Substitutions in a minibinder against a DUF386 domain-containing protein

The target is a DUF386 domain-containing protein from Planctomycetota bacterium.

Target sequence: MIVDRVENGRLYEPMHKQFQKAFAVLRDPAIAQKPDGRYSVDGDDLYYIVQHYTTKPIDQGRFESHRKYIDIQALIAGQETLAWSPIQGLEVVEPYDEAKDIMFYRVGTIQAQARLEPGLFCLLYPNDAHLPSCQVACPAAVHKVVFKIRV

Starting binder, a 68-residue minibinder: REFDEEKLRRLAAKGGVSPRIADKYVELMAREYERSRDMAKVEAAVNDYFRGYMSDPELADFIVELRQ

Structure prediction before any mutation:
Amino acid sequence: MIVDRVENGRLYEPMHKQFQKAFAVLRDPAIAQKPDGRYSVDGDDLYYIVQHYTTKPIDQGRFESHRKYIDIQALIAGQETLAWSPIQGLEVVEPYDEAKDIMFYRVGTIQAQARLEPGLFCLLYPNDAHLPSCQVACPAAVHKVVFKIRV
Amino acid sequence: REFDEEKLRRLAAKGGVSPRIADKYVELMAREYERSRDMAKVEAAVNDYFRGYMSDPELADFIVELRQ
Repeated sequence: MIVDRVENGRLYEPMHKQFQKAFAVLRDPAIAQKPDGRYSVDGDDLYYIVQHYTTKPIDQGRFESHRKYIDIQALIAGQETLAWSPIQGLEVVEPYDEAKDIMFYRVGTIQAQARLEPGLFCLLYPNDAHLPSCQVACPAAVHKVVFKIRV
Repeated sequence: REFDEEKLRRLAAKGGVSPRIADKYVELMAREYERSRDMAKVEAAVNDYFRGYMSDPELADFIVELRQ
């Protein structure tokens, strides 16, 4: 898991051929005007999802992971906690679904938490089990973008 | 455009949510809509309640279909 400021995104761009495009889209103010939905940047190799939701207590969620895609998650508005652990040693509660690119785990040991807010991003690889959308202090509205980058 | 419980249940089933769980959350969405009359809050509730059952791409598609 990598958490940093969007303005530092250049440091991570050498790590994947699509990261420069992902950070360029994230920095463009036009992203704040996109309605909820899915948007292609480079076919299925790079797309993003725009979401609005209300944060929930951490004990109401499950860890998830993805095998085919890397996530870059960033908030346009609001704040949330993202819980993290490596996938090794987690109790699987739903096996990997090839069509959905998702696997679910029981929340066990939380190895780290990140407080996300506008100007930050969270980069999550297939080994990064995560539970996003958790409240910080109380339920709050969030406007978020999730980039999906093919491994 | 308007709140449609049957459509919400159908889309939840398409995403693999059991009828028992869908009924619980669709009732909560109905109460939210009755209070606010705001479909944007219903869409946010879809993301809130079904995140643990659907992937982010599936939730995005759910929202687009719900608007149709």

Every structure and outcome here reflects how a prediction model sees the interface, and none is a laboratory result.

The first variant is E58R, with the starting binder as its parent. The predicted verdict is a large loss. In the parent, E58 on helix 4 lies against the target's K100 and forms a salt bridge with it. With arginine there, the binder has no reliable modelled placement, probably because an attraction has become a repulsion between positive charges.

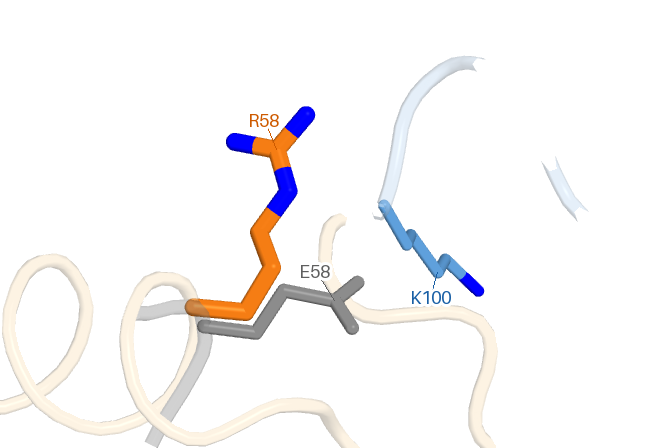
E58R beside the target's K100, with the old side chain in gray, the new one in orange and target residues in blue. Throughout, dashed lines are the polar contacts of just the one model drawn; the text counts only contacts that most of the models share.

In this binder, Y49S+P57V reduces predicted binding. Y49 on helix 3 only grazes the target's K56, and serine makes no lasting contact. P57 on helix 4 rests against the target's Y47 and I49, whereas valine keeps only I49. New contacts from the binder's N47, D48 and R51 do not compensate. Losing the contact with Y47 may matter, but either substitution could be responsible.

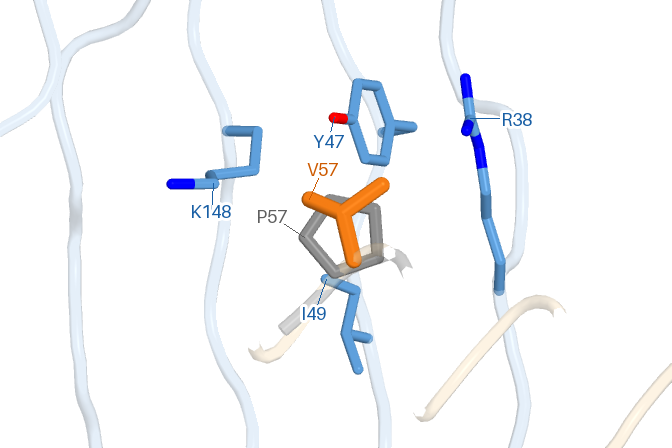
P57V with the target's R38, Y47, I49 and K148.

The binder with M54I is predicted to be far weaker than the parent. M54, in the loop between helices 3 and 4, has no persistent contact with the target, yet the variant cannot be placed with confidence. The contacts do not explain this. A beta-branched residue may disturb the loop or the binder's own packing.

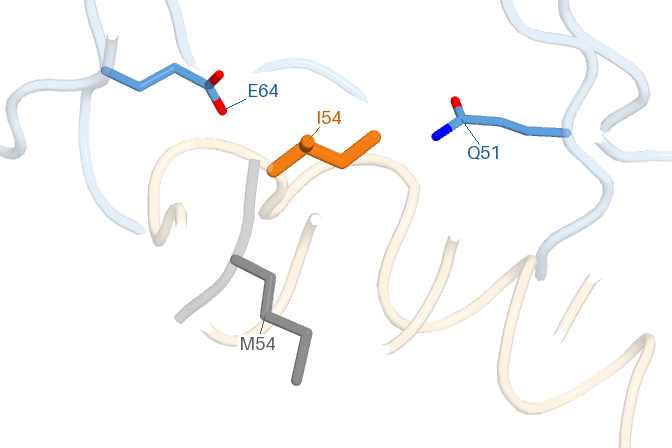
M54I, overlaid on the parent's pose, with the target's Q51 and E64.

For G15R, the predicted verdict is neutral, and the parent stays. Position 15 on helix 1 hydrogen-bonds to the target's K100 through its backbone, which arginine does as well as glycine. Elsewhere, the binder's R51 settles against the target's Y53, and the binder's E43 is no longer close to the like-charged D36, with no evident net benefit.

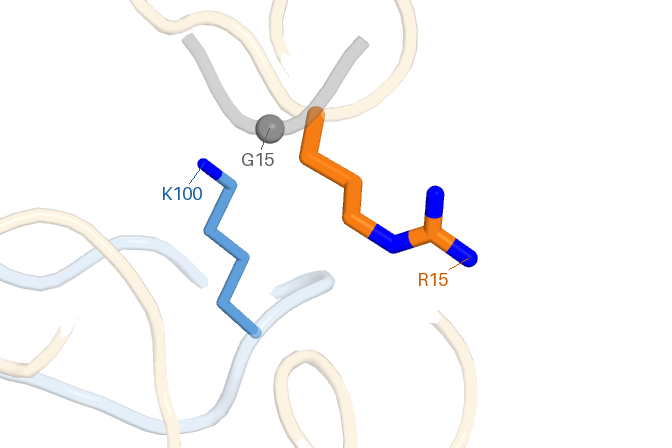
G15R with the target's K100.

Y53A+R67Q sharply reduces predicted binding. The binder's loop residue Y53 only brushes the target's K100, while R67 on helix 4 hydrogen-bonds to the backbone of the target's D36. The variant has no dependable pose. The shorter glutamine may not reach D36, or the loop may need the tyrosine ring for support, and the pair cannot distinguish these possibilities.

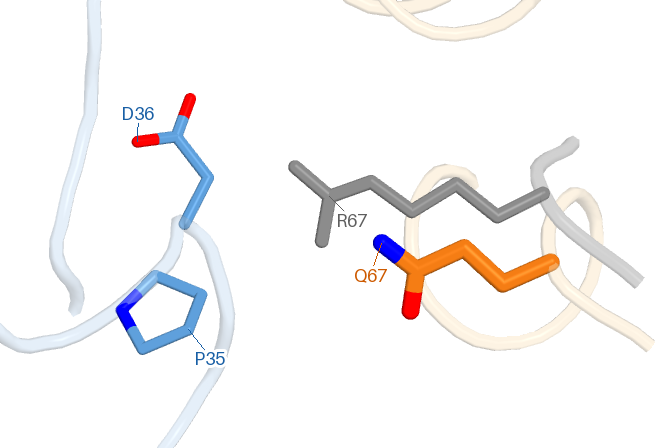
R67Q with the target's P35 and D36.

The binder with G15F is predicted to be comparable to the parent and is not carried forward. The backbone hydrogen bond to the target's K100 again survives. Since glycine, arginine and phenylalanine fare alike, the side chain here seems to matter little.

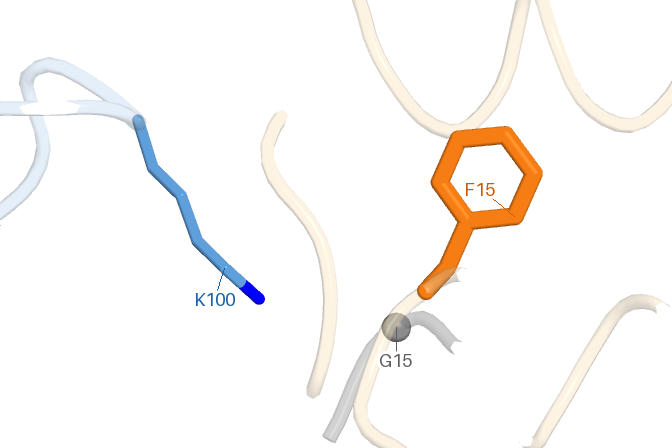
G15F with the target's K100.

For A60P, the predicted verdict is a large loss. The methyl group of A60 on helix 4 fits against the target's G37, R38 and I49, and with proline the model finds no convincing placement. Proline lacks the amide hydrogen needed within a helix, so it probably distorts helix 4 just where it meets the target's strands.

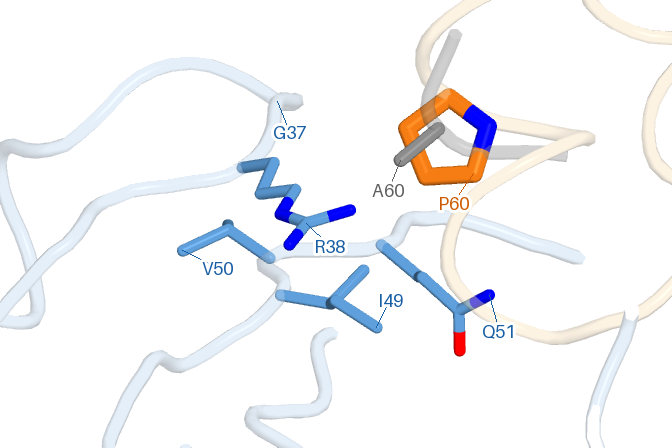
A60P with the target's G37, R38, I49, V50 and Q51.

In this binder, V64I lowers predicted binding. V64 on helix 4 lightly touches the target's D36 and G37. Isoleucine holds no stable contact, and the binder's A60, a helical turn away, loses its contact with G37. The extra carbon may nudge the helix away from a closely fitting surface.

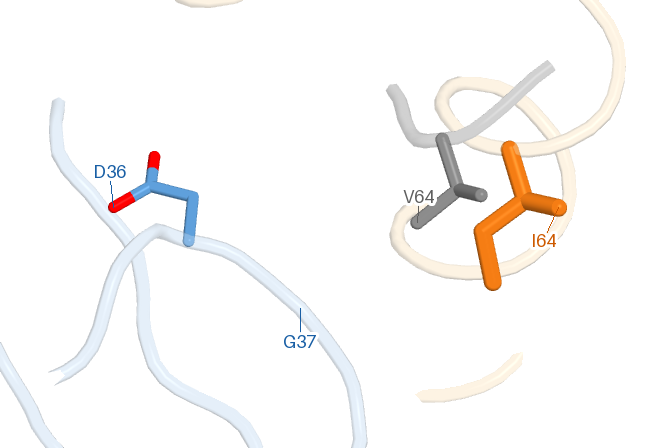
V64I with the target's D36 and G37.

The binder with E27R+A40R is predicted to be stronger and becomes the new parent. Neither position 27 on helix 2 nor position 40 on helix 3 makes a sustained target contact, before or after, so contacts do not explain the gain. The added positive charge might suit acidic parts of the target at a distance, or the arginines might stabilize the binder's helices. Neither substitution can be credited alone.

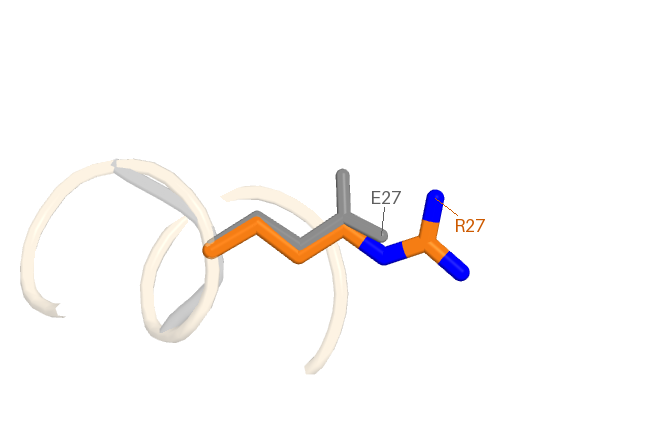
E27R, with the old binder overlaid on the new pose and no target residue near enough to draw.

For P57E+V64L, the predicted verdict is a large loss. In this parent, P57 nestles against the target's Y47, I49 and K148. Glutamate leaves I49 and K148, forming a salt bridge with R38 and a hydrogen bond with Y47, while position 64 remains a marginal contact. The binder also loses the D56 hydrogen bond to the target's Q51, and the packing of D48 against Y53 and A60 against R38. The new polar contacts apparently cannot replace the original fit, though leucine may share the blame.

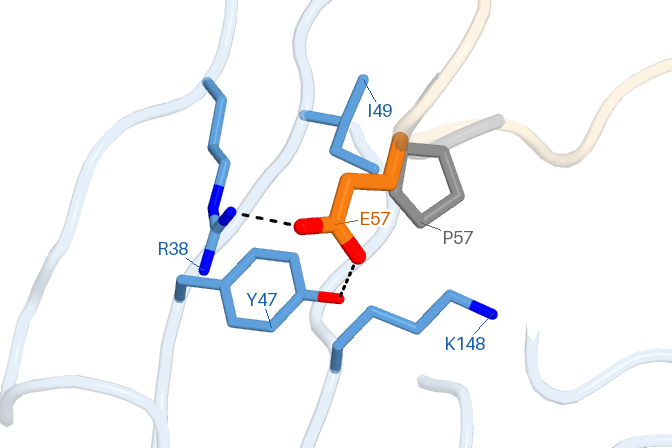
P57E with the target's R38, Y47, I49 and K148.

S55G+R67F greatly weakens predicted binding. S55, in the binder's loop, skims the target's K100 and I102, and R67 supplies the hydrogen bond to the D36 backbone. No trustworthy pose emerges. Phenylalanine's side chain cannot make that bond, and glycine may loosen the loop. Both variants that replace R67 fare badly, but each carries a second substitution.

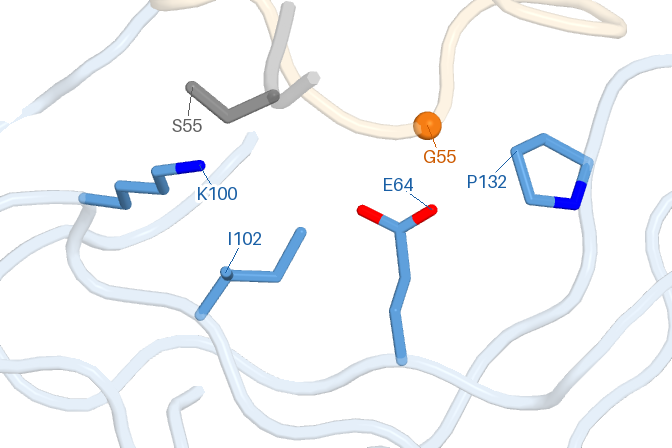
S55G, overlaid on the parent's pose, with the target's E64, K100, I102 and P132.

The binder with A44V is predicted to be stronger and takes over as the parent. In the preceding parent, A44 on helix 3 contacts the target's H52, whereas valine reaches both H52 and Y53. The binder's D48 also gains a hydrogen bond to T54, although the G52 bond to the target's R62 and the P57 contact with K148 drop out. A larger nonpolar side chain probably covers the two rings better.

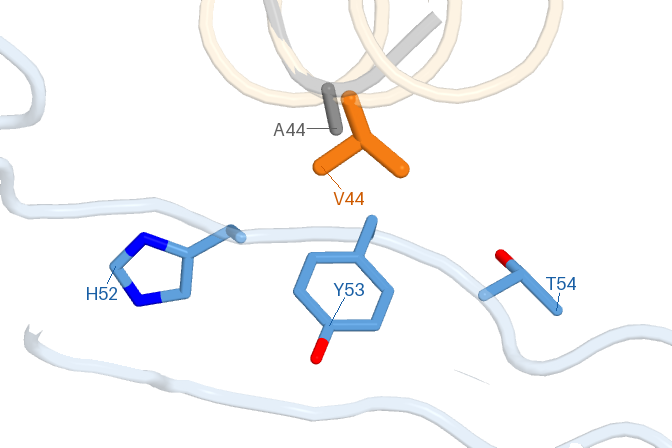
A44V with the target's H52, Y53 and T54.

For D48L+V64Y, the predicted verdict is a large loss. D48 on helix 3 sits against the target's T54, hydrogen-bonding to its backbone and side chain, and also bonds to K56 through its own backbone. V64 lies at the edge of the target's D36, G37 and R38. The variant's placement is too uncertain to read. Leucine removes side-chain hydrogen bonding, and tyrosine adds bulk where even isoleucine is disfavored, so either could be the cause.

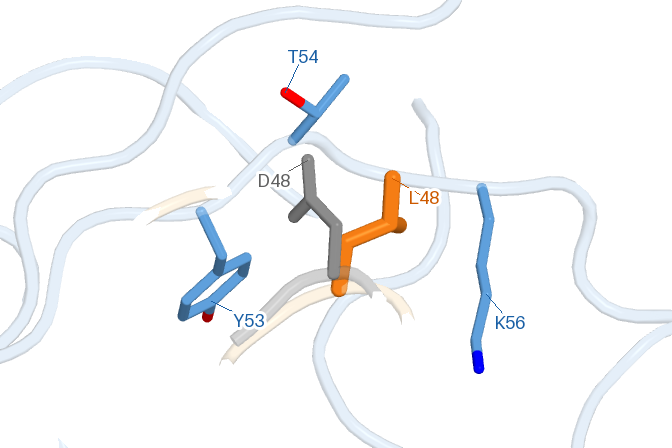
D48L with the target's Y53, T54 and K56.

In this binder, R51Q leaves predicted binding about the same, and arginine is kept. R51 in the loop leans on the target's Y53, while glutamine makes only glancing contact with K56 and S133. The arginine's contact with Y53 thus appears dispensable in this parent.

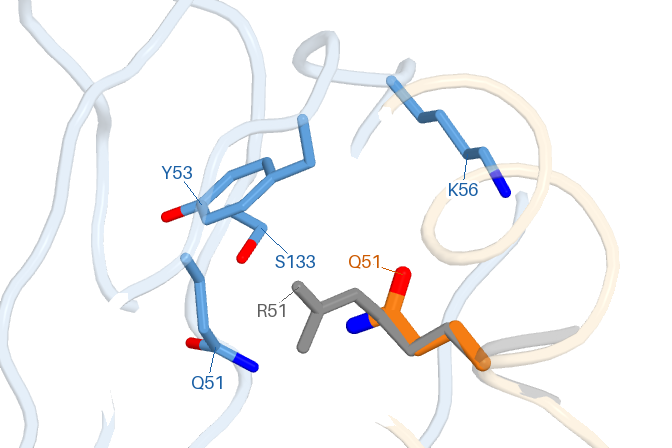
R51Q with the target's Q51, Y53, K56 and S133.

The binder with V44I is predicted to be comparable to the parent, so valine stays. Isoleucine covers the same target residues, H52 and Y53. The binder's G15, G52 and P57 regain contacts with K100, R62 and K148 respectively, without a clear advantage. Valine seems already to supply the useful nonpolar surface.

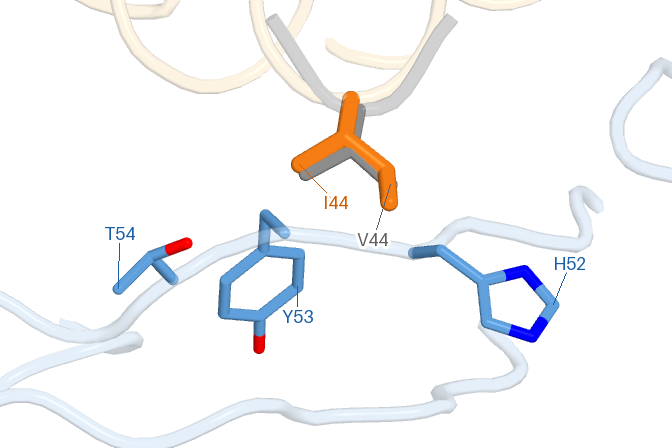
V44I with the target's H52, Y53 and T54.

For D48S, the predicted verdict is a gain, and this variant becomes the parent. Serine keeps the hydrogen bond to the backbone of the target's T54 and gives up aspartate's other contacts with T54 and K56. The binder's R51 now hydrogen-bonds to the target's Q51, though it also nears the like-charged K144. G15 regains its bond to K100, and I63 stops resting against D36. A small neutral hydroxyl may make the useful T54 bond without the cost of partly burying a charge, a bond that leucine's side chain cannot offer.

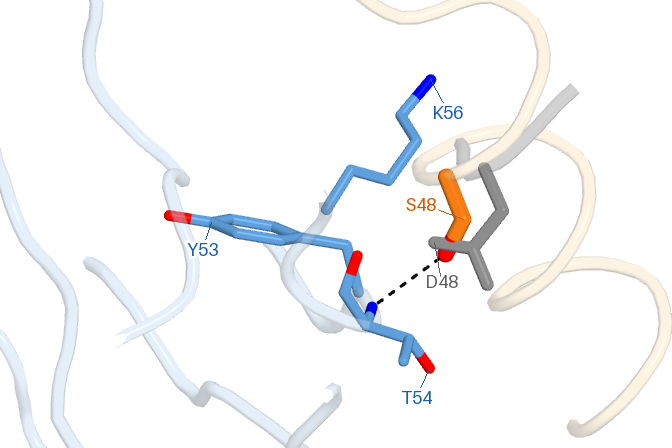
D48S with the target's Y53, T54 and K56.

In this binder, P57Y reduces predicted binding. Tyrosine lies against the target's R38 and Y47 and hydrogen-bonds to R38, but gives up proline's contacts with I49 and K148. New packing between the binder's D56 and the target's Q51 does not offset this. Valine, glutamate and tyrosine each lose either Y47 or I49, which suggests that the compact proline ring is valuable for touching both. Proline also suits the start of a helix.

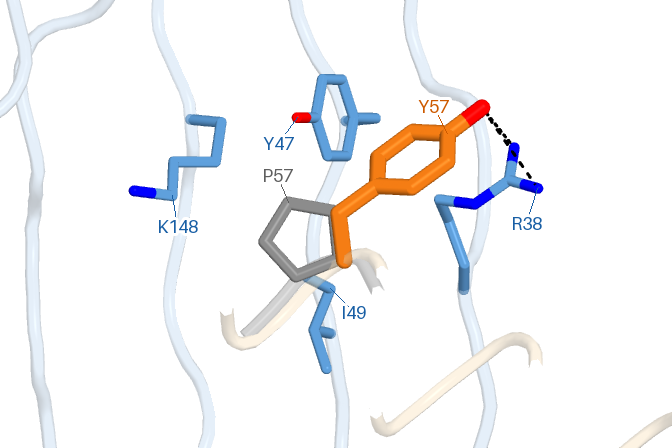
P57Y with the target's R38, Y47, I49 and K148.

The binder with S55A+I63V is predicted to be far weaker than the parent. S55 has only slight contact with the target's K100 and I102, as does I63 on helix 4 with D36, yet the variant has no credible pose. Such light contacts hardly explain the loss. The serine hydroxyl may organize the loop, which would also fit the S55G variant, or I63 may support the binder's core.

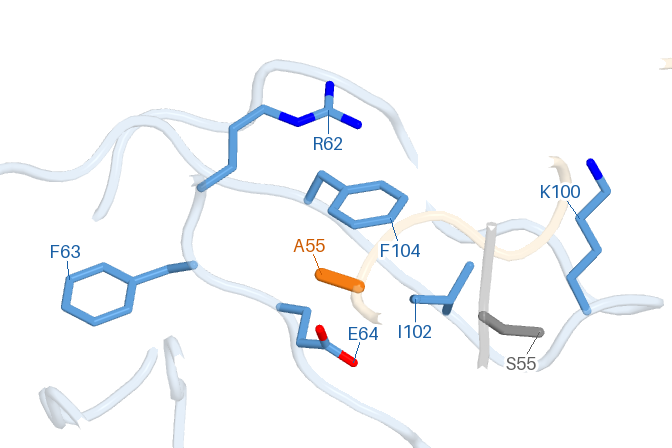
S55A, overlaid on the parent's pose, with the target's R62, F63, E64, K100, I102 and F104.

The best design overall carries E27R+A40R+A44V+D48S. It is predicted to bind far better than the starting binder, with a confidently modelled interface.

Final sequence: REFDEEKLRRLAAKGGVSPRIADKYVRLMAREYERSRDMRKVEVAVNSYFRGYMSDPELADFIVELRQ

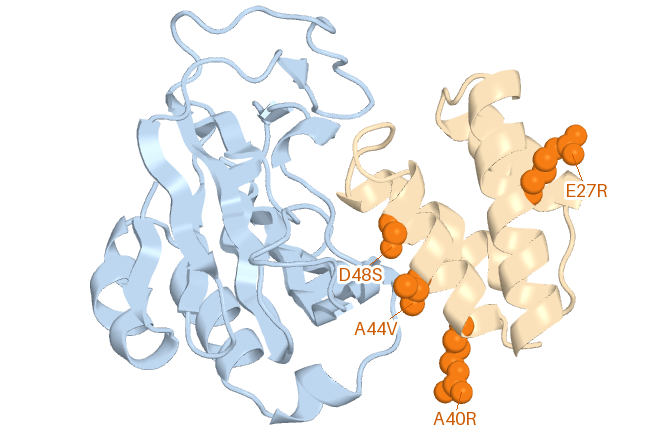
The final complex, with the target in pale blue, the binder in pale orange and the side chains that differ from the start as orange spheres.

The predictions favor a binder that meets this target with helices 3 and 4 and the loop between them. On helix 3, they favor valine or isoleucine at position 44 against the target's H52 and Y53, and a small hydrogen-bonding residue, serine, at position 48 for the T54 backbone. On helix 4, they favor proline at 57 against Y47 and I49, glutamate at 58 facing K100, and the retained alanine at 60 against G37, R38 and I49.

The final model also links the binder's N47 to the target's D36 and H52, G52 to R62, D56 to Q51, and D61 to R38, though these binder positions are never varied. R67 at the D36 backbone and S55 in the loop look worth keeping, with evidence only from paired substitutions. The arginines at 27 and 40 are favored as a pair despite lacking steady target contacts, while positions 15 and 51 tolerate the replacements tried.

The predictions disfavor a positive charge at 58, proline at 60, anything tried that is larger than valine at 64, and trading the fit of P57 for new polar contacts. They also warn against treating loop residues as free to change, since M54 has no steady target contact and replacing it with isoleucine still brings a large predicted loss.